Client: The target is a bacterial cysteinyl-tRNA synthetase, with this sequence: MKNKIIEGQLTFSFTEPNATKYDEWSFYRNQFNAVCGGTKAVDLLYLEQQNFWLIEIKDYRQHTRTKTIDLADEIALKVRDTLAGLVAAQVNANEQIERDFAKEALKKKRIRVVLHLEQPIHTSRLFPRAINPADVKLKLRQKVRAIDTHPLVVDQKNKMLWSVT

The starting minibinder is: GELTEEEKDQLSFYLQDVEFAVGGFEVDLKDIIDEFKREVKKEGLTDKVVKQFKKDVKKLKKEFKQEIKDFFKDFIDNLKAL

Modelled complex:
């Protein structure tokens, strides 16, 4: 697994070499993505000593959000489907590295949900910040309470267990 | 006596949650201050601009206080569940 991951225009740098792009797994793409008419996936998974981190990345600095589904709903669905995928992957993934990662993730003491949200600097009343991070966090908390009671909505300015450039 | 490993874990989780919340508060407050500066540059130091700034800070403080309260409650509940 990796300690540096590029997603679009962002580079995530992790202190532990135990991060992966789950939506690029052979298991997800070839086996799990079609289950029940289709499953969603979060972008990144990260494992450290205590926590299993699921990280979804939304970068709206160059393009506004065009999807009609509520952002918190979308993330909650991706998290749910990813957890289901990992339960299946620990047994049925063809790649040993994917099986081993899934097994290790499911042993962690706590699951953490993160939305990494980049938005343009608030520059005019015509284009105010389209998404209020506090409101998304409140909605997301309600939707994933059984998984993580304190999900995070952060950007590059927030100090996390990883850096983003 | 000494804390069990499970009790130590709960303390660690509580401290981590608080630490992230404090960091988030600092970031959010800086953003509110930057927005205030932009509005003053654009419209001047009007009563409307000041009132909005006060409202934003008050909301942030209220949300932060509630968040800290929730962390402690969850921490105590999780300890009792051991």
């Amino acid at each position: 697994m990796k300690n540096k991951i590029i997603e679009g225009q962002l580079t995530f740098s992790f202190t532990e070499p135990n991060a992966t792009k789950y939506d690029e797994w052979s298991f997800y793409r070839n086996q799990f993505n079609a289950v029940c008419g289709g499953t969603k996936a979060v972008d990144l998974l990260y494992l450290e000593q205590q926590n299993f981190w699921l990280i979804e990345i939304k970068d709206y600095r160059q393009h506004t959000r065009t999807k009609t589904i509520d952002l918190a709903d979308e993330i909650a669905l991706k998290v749910r489907d990813t957890l289901a995928g990992l339960v299946a992957a620990q047994v049925n993934a063809n790649e040993q590295i994917e099986r081993d990662f899934a097994k290790e993730a499911l042993k962690k003491k706590r699951i953490r949900v993160v939305l990494h949200l980049e938005q343009p600097i608030h520059t005019s009343r015509l284009f105010p910040r389209a998404i209020n991070p506090a409101d998304v966090k409140l909605k997301l908390r309600q939707k994933v309470r059984a998984i993580d009671t304190h999900p995070l909505v952060v950007d590059q300015k927030n100090k996390m267990l990883w850096s983003v450039t | 006596g000494e804390l069990t490993e499970e009790e130590k874990d709960q303390l660690s989780f509580y401290l981590q949650d608080v630490e992230f919340a404090v960091g988030g508060f600092e970031v959010d407050l800086k953003d509110i201050i930057d927005e205030f500066k932009r509005e003053v540059k654009k419209e001047g130091l009007t009563d409307k601009v000041v009132k909005q700034f006060k409202k934003d800070v008050k909301k942030l403080k209220k949300e932060f206080k509630q968040e800290i309260k929730d962390f402690f409650k969850d921490f105590i509940d999780n300890l009792k569940a051991l």

Consultant: Every structure and effect on binding here is a computed estimate, not a measurement.

Client: How does Phe13Glu + Gln16Val + Phe20Met alter recognition of the target?

Consultant: Predicted recognition worsens sharply. On the binder's first helix, Phe13 lies against the target's Gln50, Lys109 and Arg110; glutamate pairs with Arg110 but leaves Lys109. Valine cannot make Gln16's hydrogen bonds to the target's Asn51, Arg110 and Arg112. Met20 still reaches the target's Trp53, Met160 and Leu161 but misses Leu152. Any of these losses could matter.

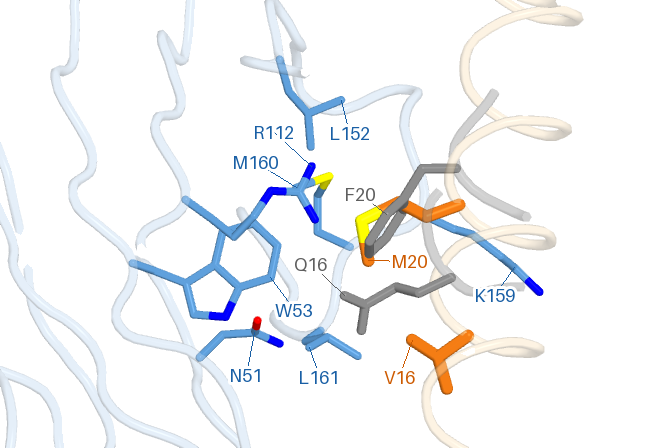
Phe20Met and Gln16Val near the target's Asn51, Trp53, Arg112 and Leu152, with old side chains gray, new ones orange and target residues blue. Here and below, any dashes link polar atoms that lie close in one sampled model; the description keeps to bonds found in a majority of the models.

Client: How would Phe13Met + Asp17Arg + Glu35Ile change engagement?

Consultant: It is expected to weaken engagement greatly, leaving no reliable bound arrangement. The binder's Asp17 forms salt bridges with the target's Arg110 and Arg112, so an arginine there probably meets repulsion. Methionine also removes the ring at 13, while Glu35 only grazes the target's His122.

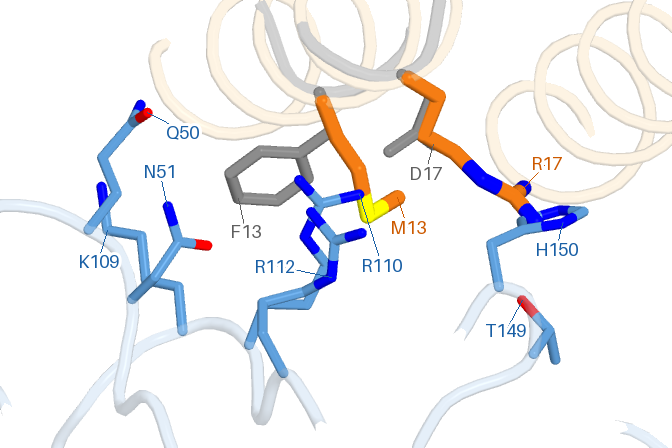
Phe13Met and Asp17Arg, overlaid on the parent's pose, by the target's Lys109, Arg110 and Arg112.

Client: Is Gln16Met + Asp17Glu + Glu43Lys a stronger binder than the parent, or a weaker one?

Consultant: A weaker one, by prediction. Methionine gives up Gln16's hydrogen bonds for glancing contact. Glu17 keeps the charge but pairs only with the target's Arg112, suggesting that length matters too. The binder's Asp9 and Ser12 also lose hydrogen bonds to the target's Gln50. Neither residue at 43 makes lasting contact.

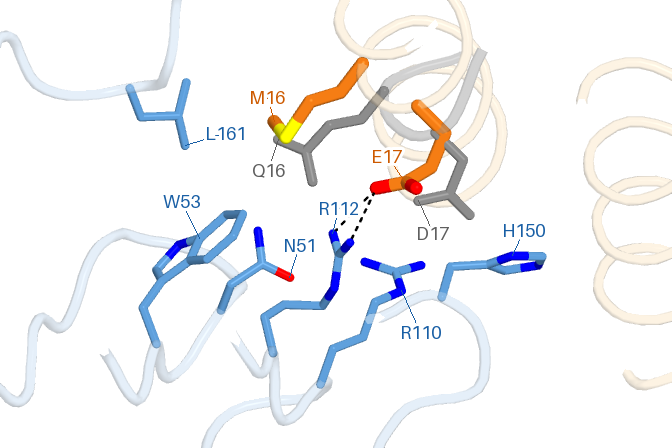
Gln16Met and Asp17Glu beside the target's Asn51, Arg110 and Arg112.

Client: Stronger or weaker for Glu63Gln + Glu67Gln + Phe71Leu?

Consultant: Much weaker in the model, with no dependable placement. All three lie on the binder's second helix. In the parent, Glu67 pairs with the target's Lys137, Phe71 rests on its His150, and Glu63 brushes its Ala134. Neutralising Glu67 is a plausible cause, though it is not isolated.

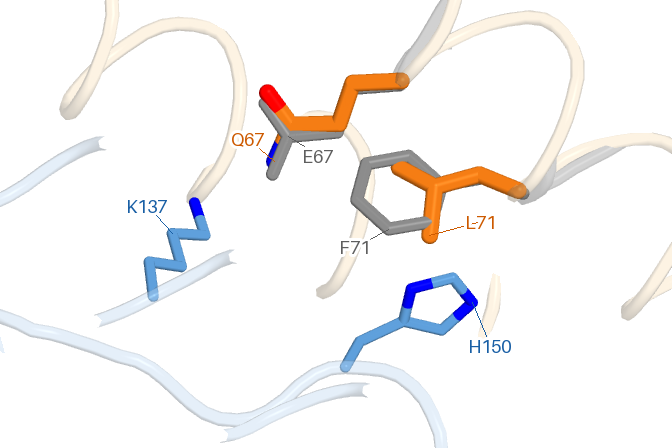
Glu67Gln and Phe71Leu, overlaid on the parent's pose, with the target's Lys137 and His150.

Client: What does Asp9Leu + Phe20Met + Asp70His do to recognition?

Consultant: Computed recognition falls steeply, and the pose becomes uncertain. The substitutions remove the acids that pair with the target's Lys109 and Arg141, at binder positions 9 and 70 respectively. Flexible methionine may also cover the hydrophobic patch around the target's Trp53 less well than Phe20's ring.

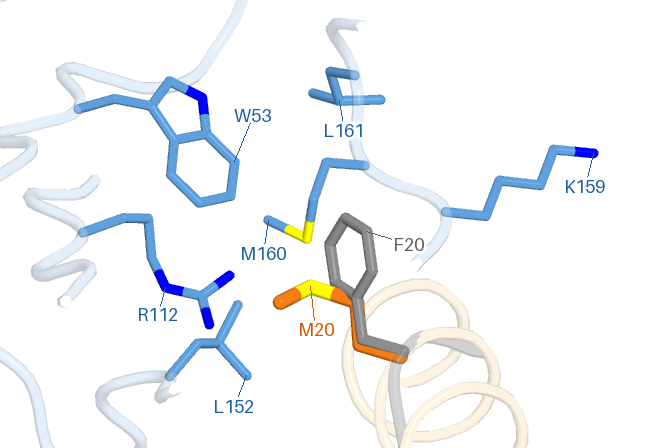
Phe20Met, overlaid on the parent's pose, among the target's Trp53, Leu152, Met160 and Leu161.

Client: How would Phe13Asn + Asp17Gln + Asp31Leu affect engagement?

Consultant: It weakens predicted engagement severely; no convincing complex emerges. Asparagine lacks Phe13's broad surface, glutamine lacks Asp17's charge, and leucine cannot make Asp31's salt bridge to the target's Lys157. Shedding acids probably suits this basic surface poorly.

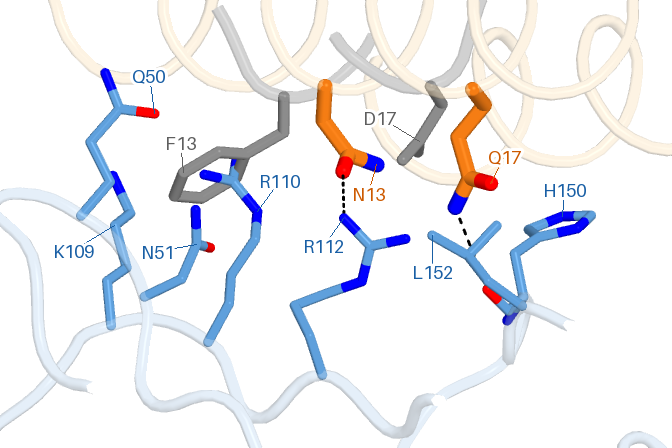
Phe13Asn and Asp17Gln near the target's Gln50, Lys109, Arg110 and Arg112.

Client: Which describes Phe13Trp + Arg38Tyr + Glu63His, a stronger binder or a weaker one?

Consultant: A stronger one, as modelled, and it becomes the parent. Trp13 still lies against the target's Lys109 and Arg110 and adds a hydrogen bond to its Gln50, something phenylalanine's ring cannot do. Tyr38 and His63 settle against the target's His122 and Ala134, which their predecessors only skimmed. These rings probably fill out the interface, although the binder's Ser12 and Gln16 lose hydrogen bonds to the target's Gln50 and Asn51.

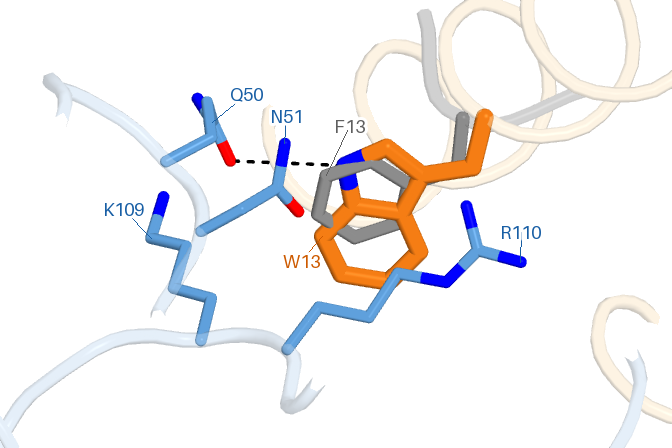
Phe13Trp with the target's Gln50, Lys109 and Arg110.

Client: Pick a word for Asp17Pro + Glu35His + Tyr38His: stronger or weaker?

Consultant: Weaker, by a wide predicted margin and without a trustworthy pose. Proline removes Asp17's salt bridges and may distort the helix. The histidines replace Glu35, which in this parent hydrogen-bonds to the target's His122, and Tyr38, which leans on it.

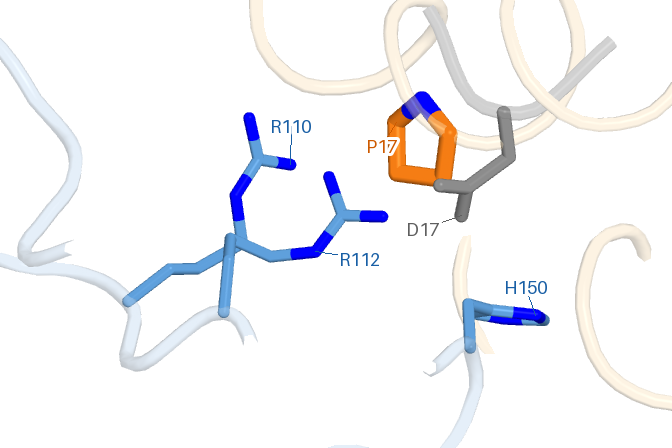
Asp17Pro beside the target's Arg110, Arg112 and His150.

Client: How does Tyr38Asn + Glu67Gln + Phe71Ile alter recognition?

Consultant: Modelled recognition is far poorer, with no settled binding position. The binder gives up the rings facing the target's His122 and His150, along with the charge facing its Lys137. Glu67Gln again accompanies a large loss, which hints that this salt bridge matters.

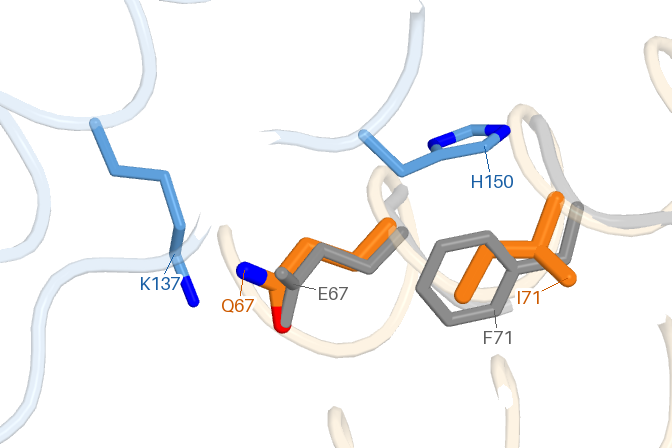
Glu67Gln and Phe71Ile, overlaid on the parent's pose, by the target's Lys137 and His150.

Client: And how would Glu35Gln + Glu39Asp + Phe71Ile change engagement?

Consultant: It strengthens predicted engagement, so this is the new parent. Asp39 forms a salt bridge with the target's Arg125, where the previous parent's Glu39 had no steady partner. That may outweigh the hydrogen bond to the target's His122 lost at 35. Ile71 still rests on the target's His150, so Phe71Ile alone is unlikely to explain the previous variant's collapse.

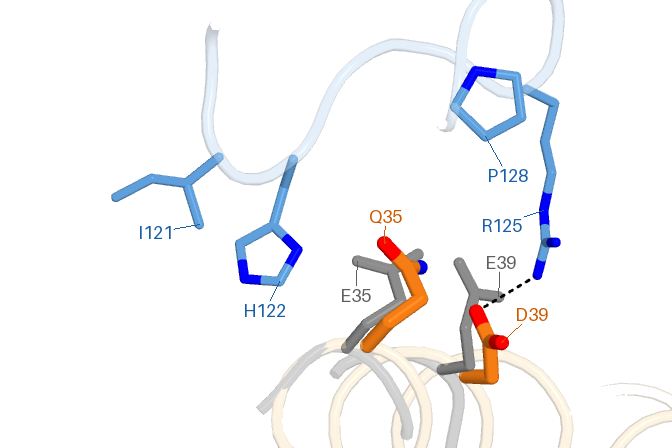
Glu35Gln and Glu39Asp near the target's Ile121, His122 and Arg125.

Client: Does Asp34Arg + Asp39Trp + Asp74Glu make a stronger binder or a weaker one?

Consultant: A weaker one, the prediction says. Arg34 reaches the target's Ile121 but brings positive charge near its Lys157. Trp39 lies against the target's Ser124 and Arg125 without the salt bridge. Glu74 keeps a hydrogen bond to the target's His150 and adds Thr149, but loses Asp74's pairing with Arg141. The added contact apparently cannot offset the poorer charge matching.

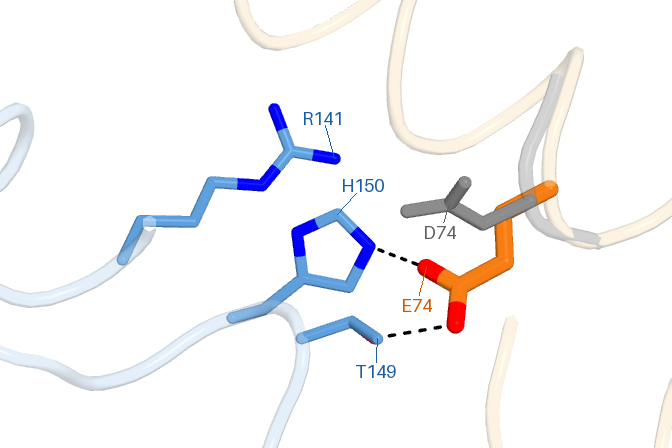
Asp74Glu with the target's Arg141, Thr149 and His150.

Client: Is binding stronger or weaker with Gly24Asn + Val27Ile + Ile32Leu?

Consultant: Far weaker by computation, with the placement in doubt. The binder's Gly24 just brushes the target's Asn158, and Val27 sits against its Lys157 and Asn158. Larger side chains may crowd that loop, though there is no reliable pose to confirm it. Ile32 has no regular target contact.

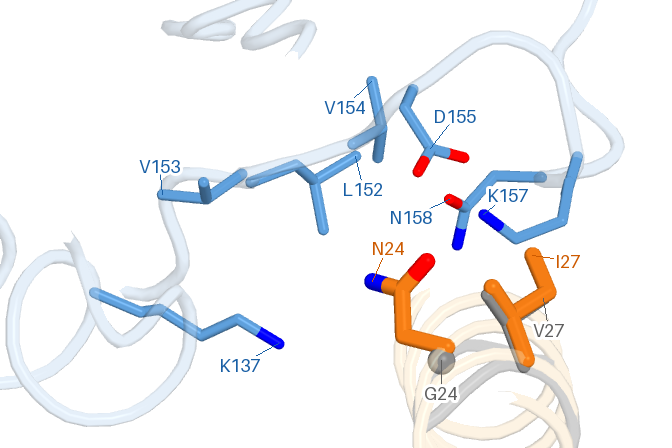
Val27Ile and Gly24Asn, overlaid on the parent's pose, near the target's Asp155, Lys157 and Asn158.

Client: What happens to recognition with Asp17Phe + Ile32Ala + Glu67Asp?

Consultant: It is predicted to worsen. Phe17 lies against the target's Arg110, Arg112 and His150 but forfeits the salt bridges. Asp67 still pairs with the target's Lys137, and position 32 stays out of contact. The lost charge at 17 is the likeliest cause, though alanine could also loosen the binder's own fold.

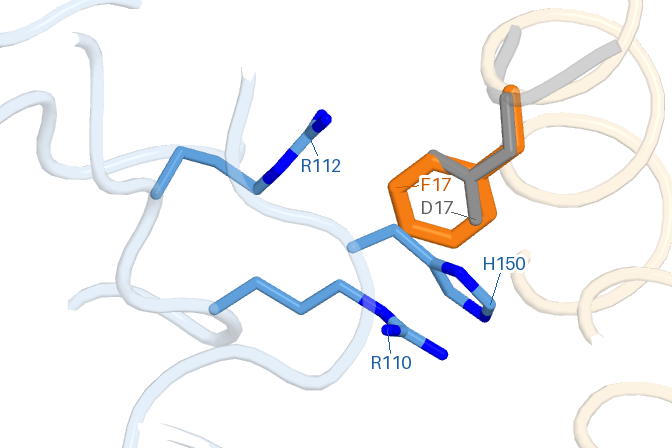
Asp17Phe against the target's Arg110, Arg112 and His150.

Client: How would Trp13Asp + Asp17Phe + Asp70Tyr change engagement?

Consultant: It weakens engagement in the model. Asp13 pairs with the target's Arg110 but loses tryptophan's contact with Lys109. Phe17 and Tyr70 touch the target's arginines without forming salt bridges, and the binder's Gln16 loses its hydrogen bond to the target's Arg112. Swapping the places of ring and acid evidently does not preserve the fit.

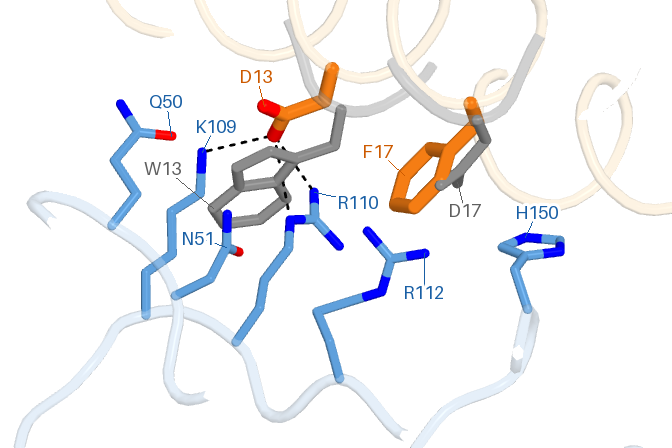
Asp17Phe and Trp13Asp by the target's Lys109, Arg110 and Arg112.

Client: Is Asp34Ser + Lys48Asp + Asp56Ala stronger than the parent, or weaker?

Consultant: Stronger, as predicted, and it takes over as parent. Ser34 hydrogen-bonds to the target's His122, which Asp34 hardly reached. On the second helix, Asp48 forms a salt bridge with the target's Arg125, where lysine had no lasting contact. Position 56 stays clear of the target. A firmer hold on this loop probably explains the gain.

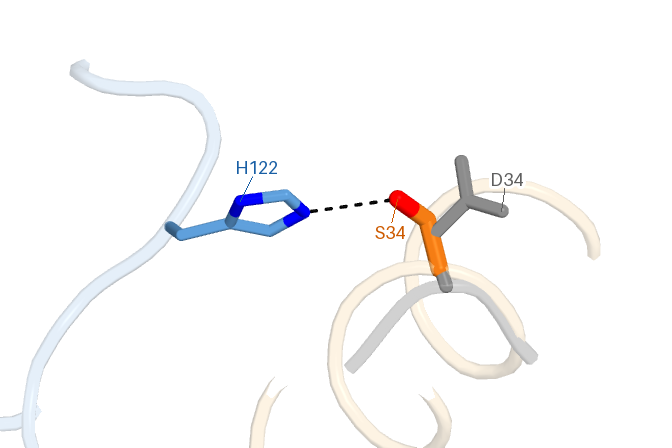
Asp34Ser next to the target's His122.

Client: Which word fits Trp13Leu + Tyr38His + Asp39Tyr, stronger or weaker?

Consultant: Weaker, and the predicted drop is large. Leu13 keeps contact with the target's Arg110 but loses Gln50 and Lys109. His38 and Tyr39 still touch the target's His122 and Arg125, while the binder's Gln35 loses a hydrogen bond to the backbone of the target's Thr123. The smaller side chain at 13 is a plausible contributor.

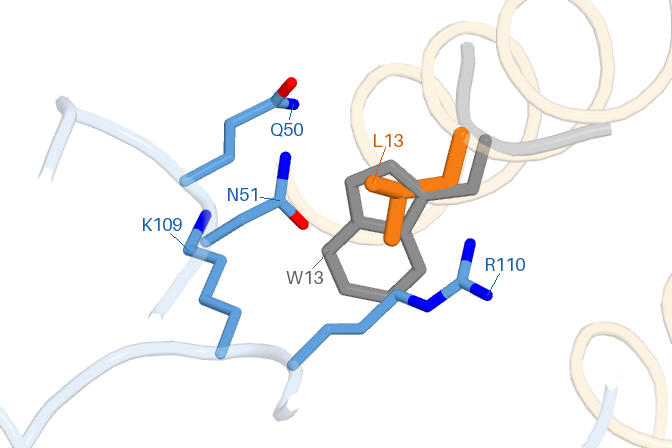
Trp13Leu near the target's Gln50, Lys109 and Arg110.

Client: Which design comes out best overall?

Consultant: The one carrying Phe13Trp + Asp34Ser + Glu35Gln + Arg38Tyr + Glu39Asp + Lys48Asp + Asp56Ala + Glu63His + Phe71Ile. It has a confidently modelled interface and is predicted to bind far better than the start: GELTEEEKDQLSWYLQDVEFAVGGFEVDLKDIISQFKYDVKKEGLTDDVVKQFKKAVKKLKKHFKQEIKDIFKDFIDNLKAL

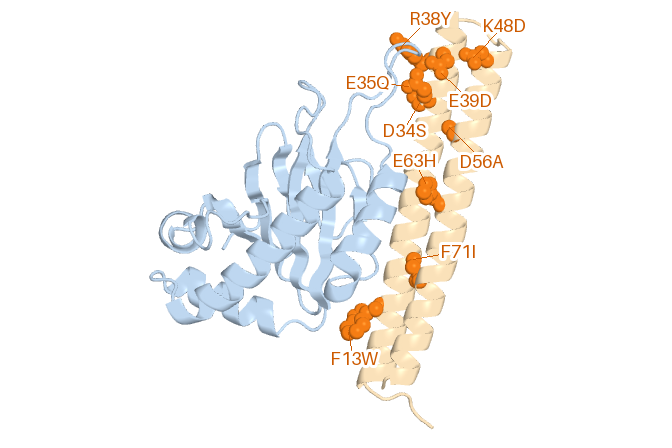
The final complex, with the target pale blue, the binder pale orange and side chains that differ from the start as orange spheres.

Client: So what does this target want from a binder?

Consultant: The predictions favor acids facing its basic residues: binder Asp17 against Arg110 and Arg112, Glu67 against Lys137, Asp70 and Asp74 against Arg141, Asp9 against Lys109, Asp31 against Lys157, and Asp39, Glu43 and Asp48 around Arg125.

They also favor a large aromatic at binder position 13, preferably tryptophan, a hydrogen-bonding Gln16, and Phe20 on the target's hydrophobic patch. Ser34, Gln35 and Tyr38 suit the target's His122 loop, His63 suits its helix at Ala134, and isoleucine suffices at 71.

They disfavor removing the charge at 17, 67 or 70, shrinking 13, enlarging 24 and 27, and putting positive charge near the target's arginines and lysines. Because substitutions always come in groups, each individual preference remains an inference.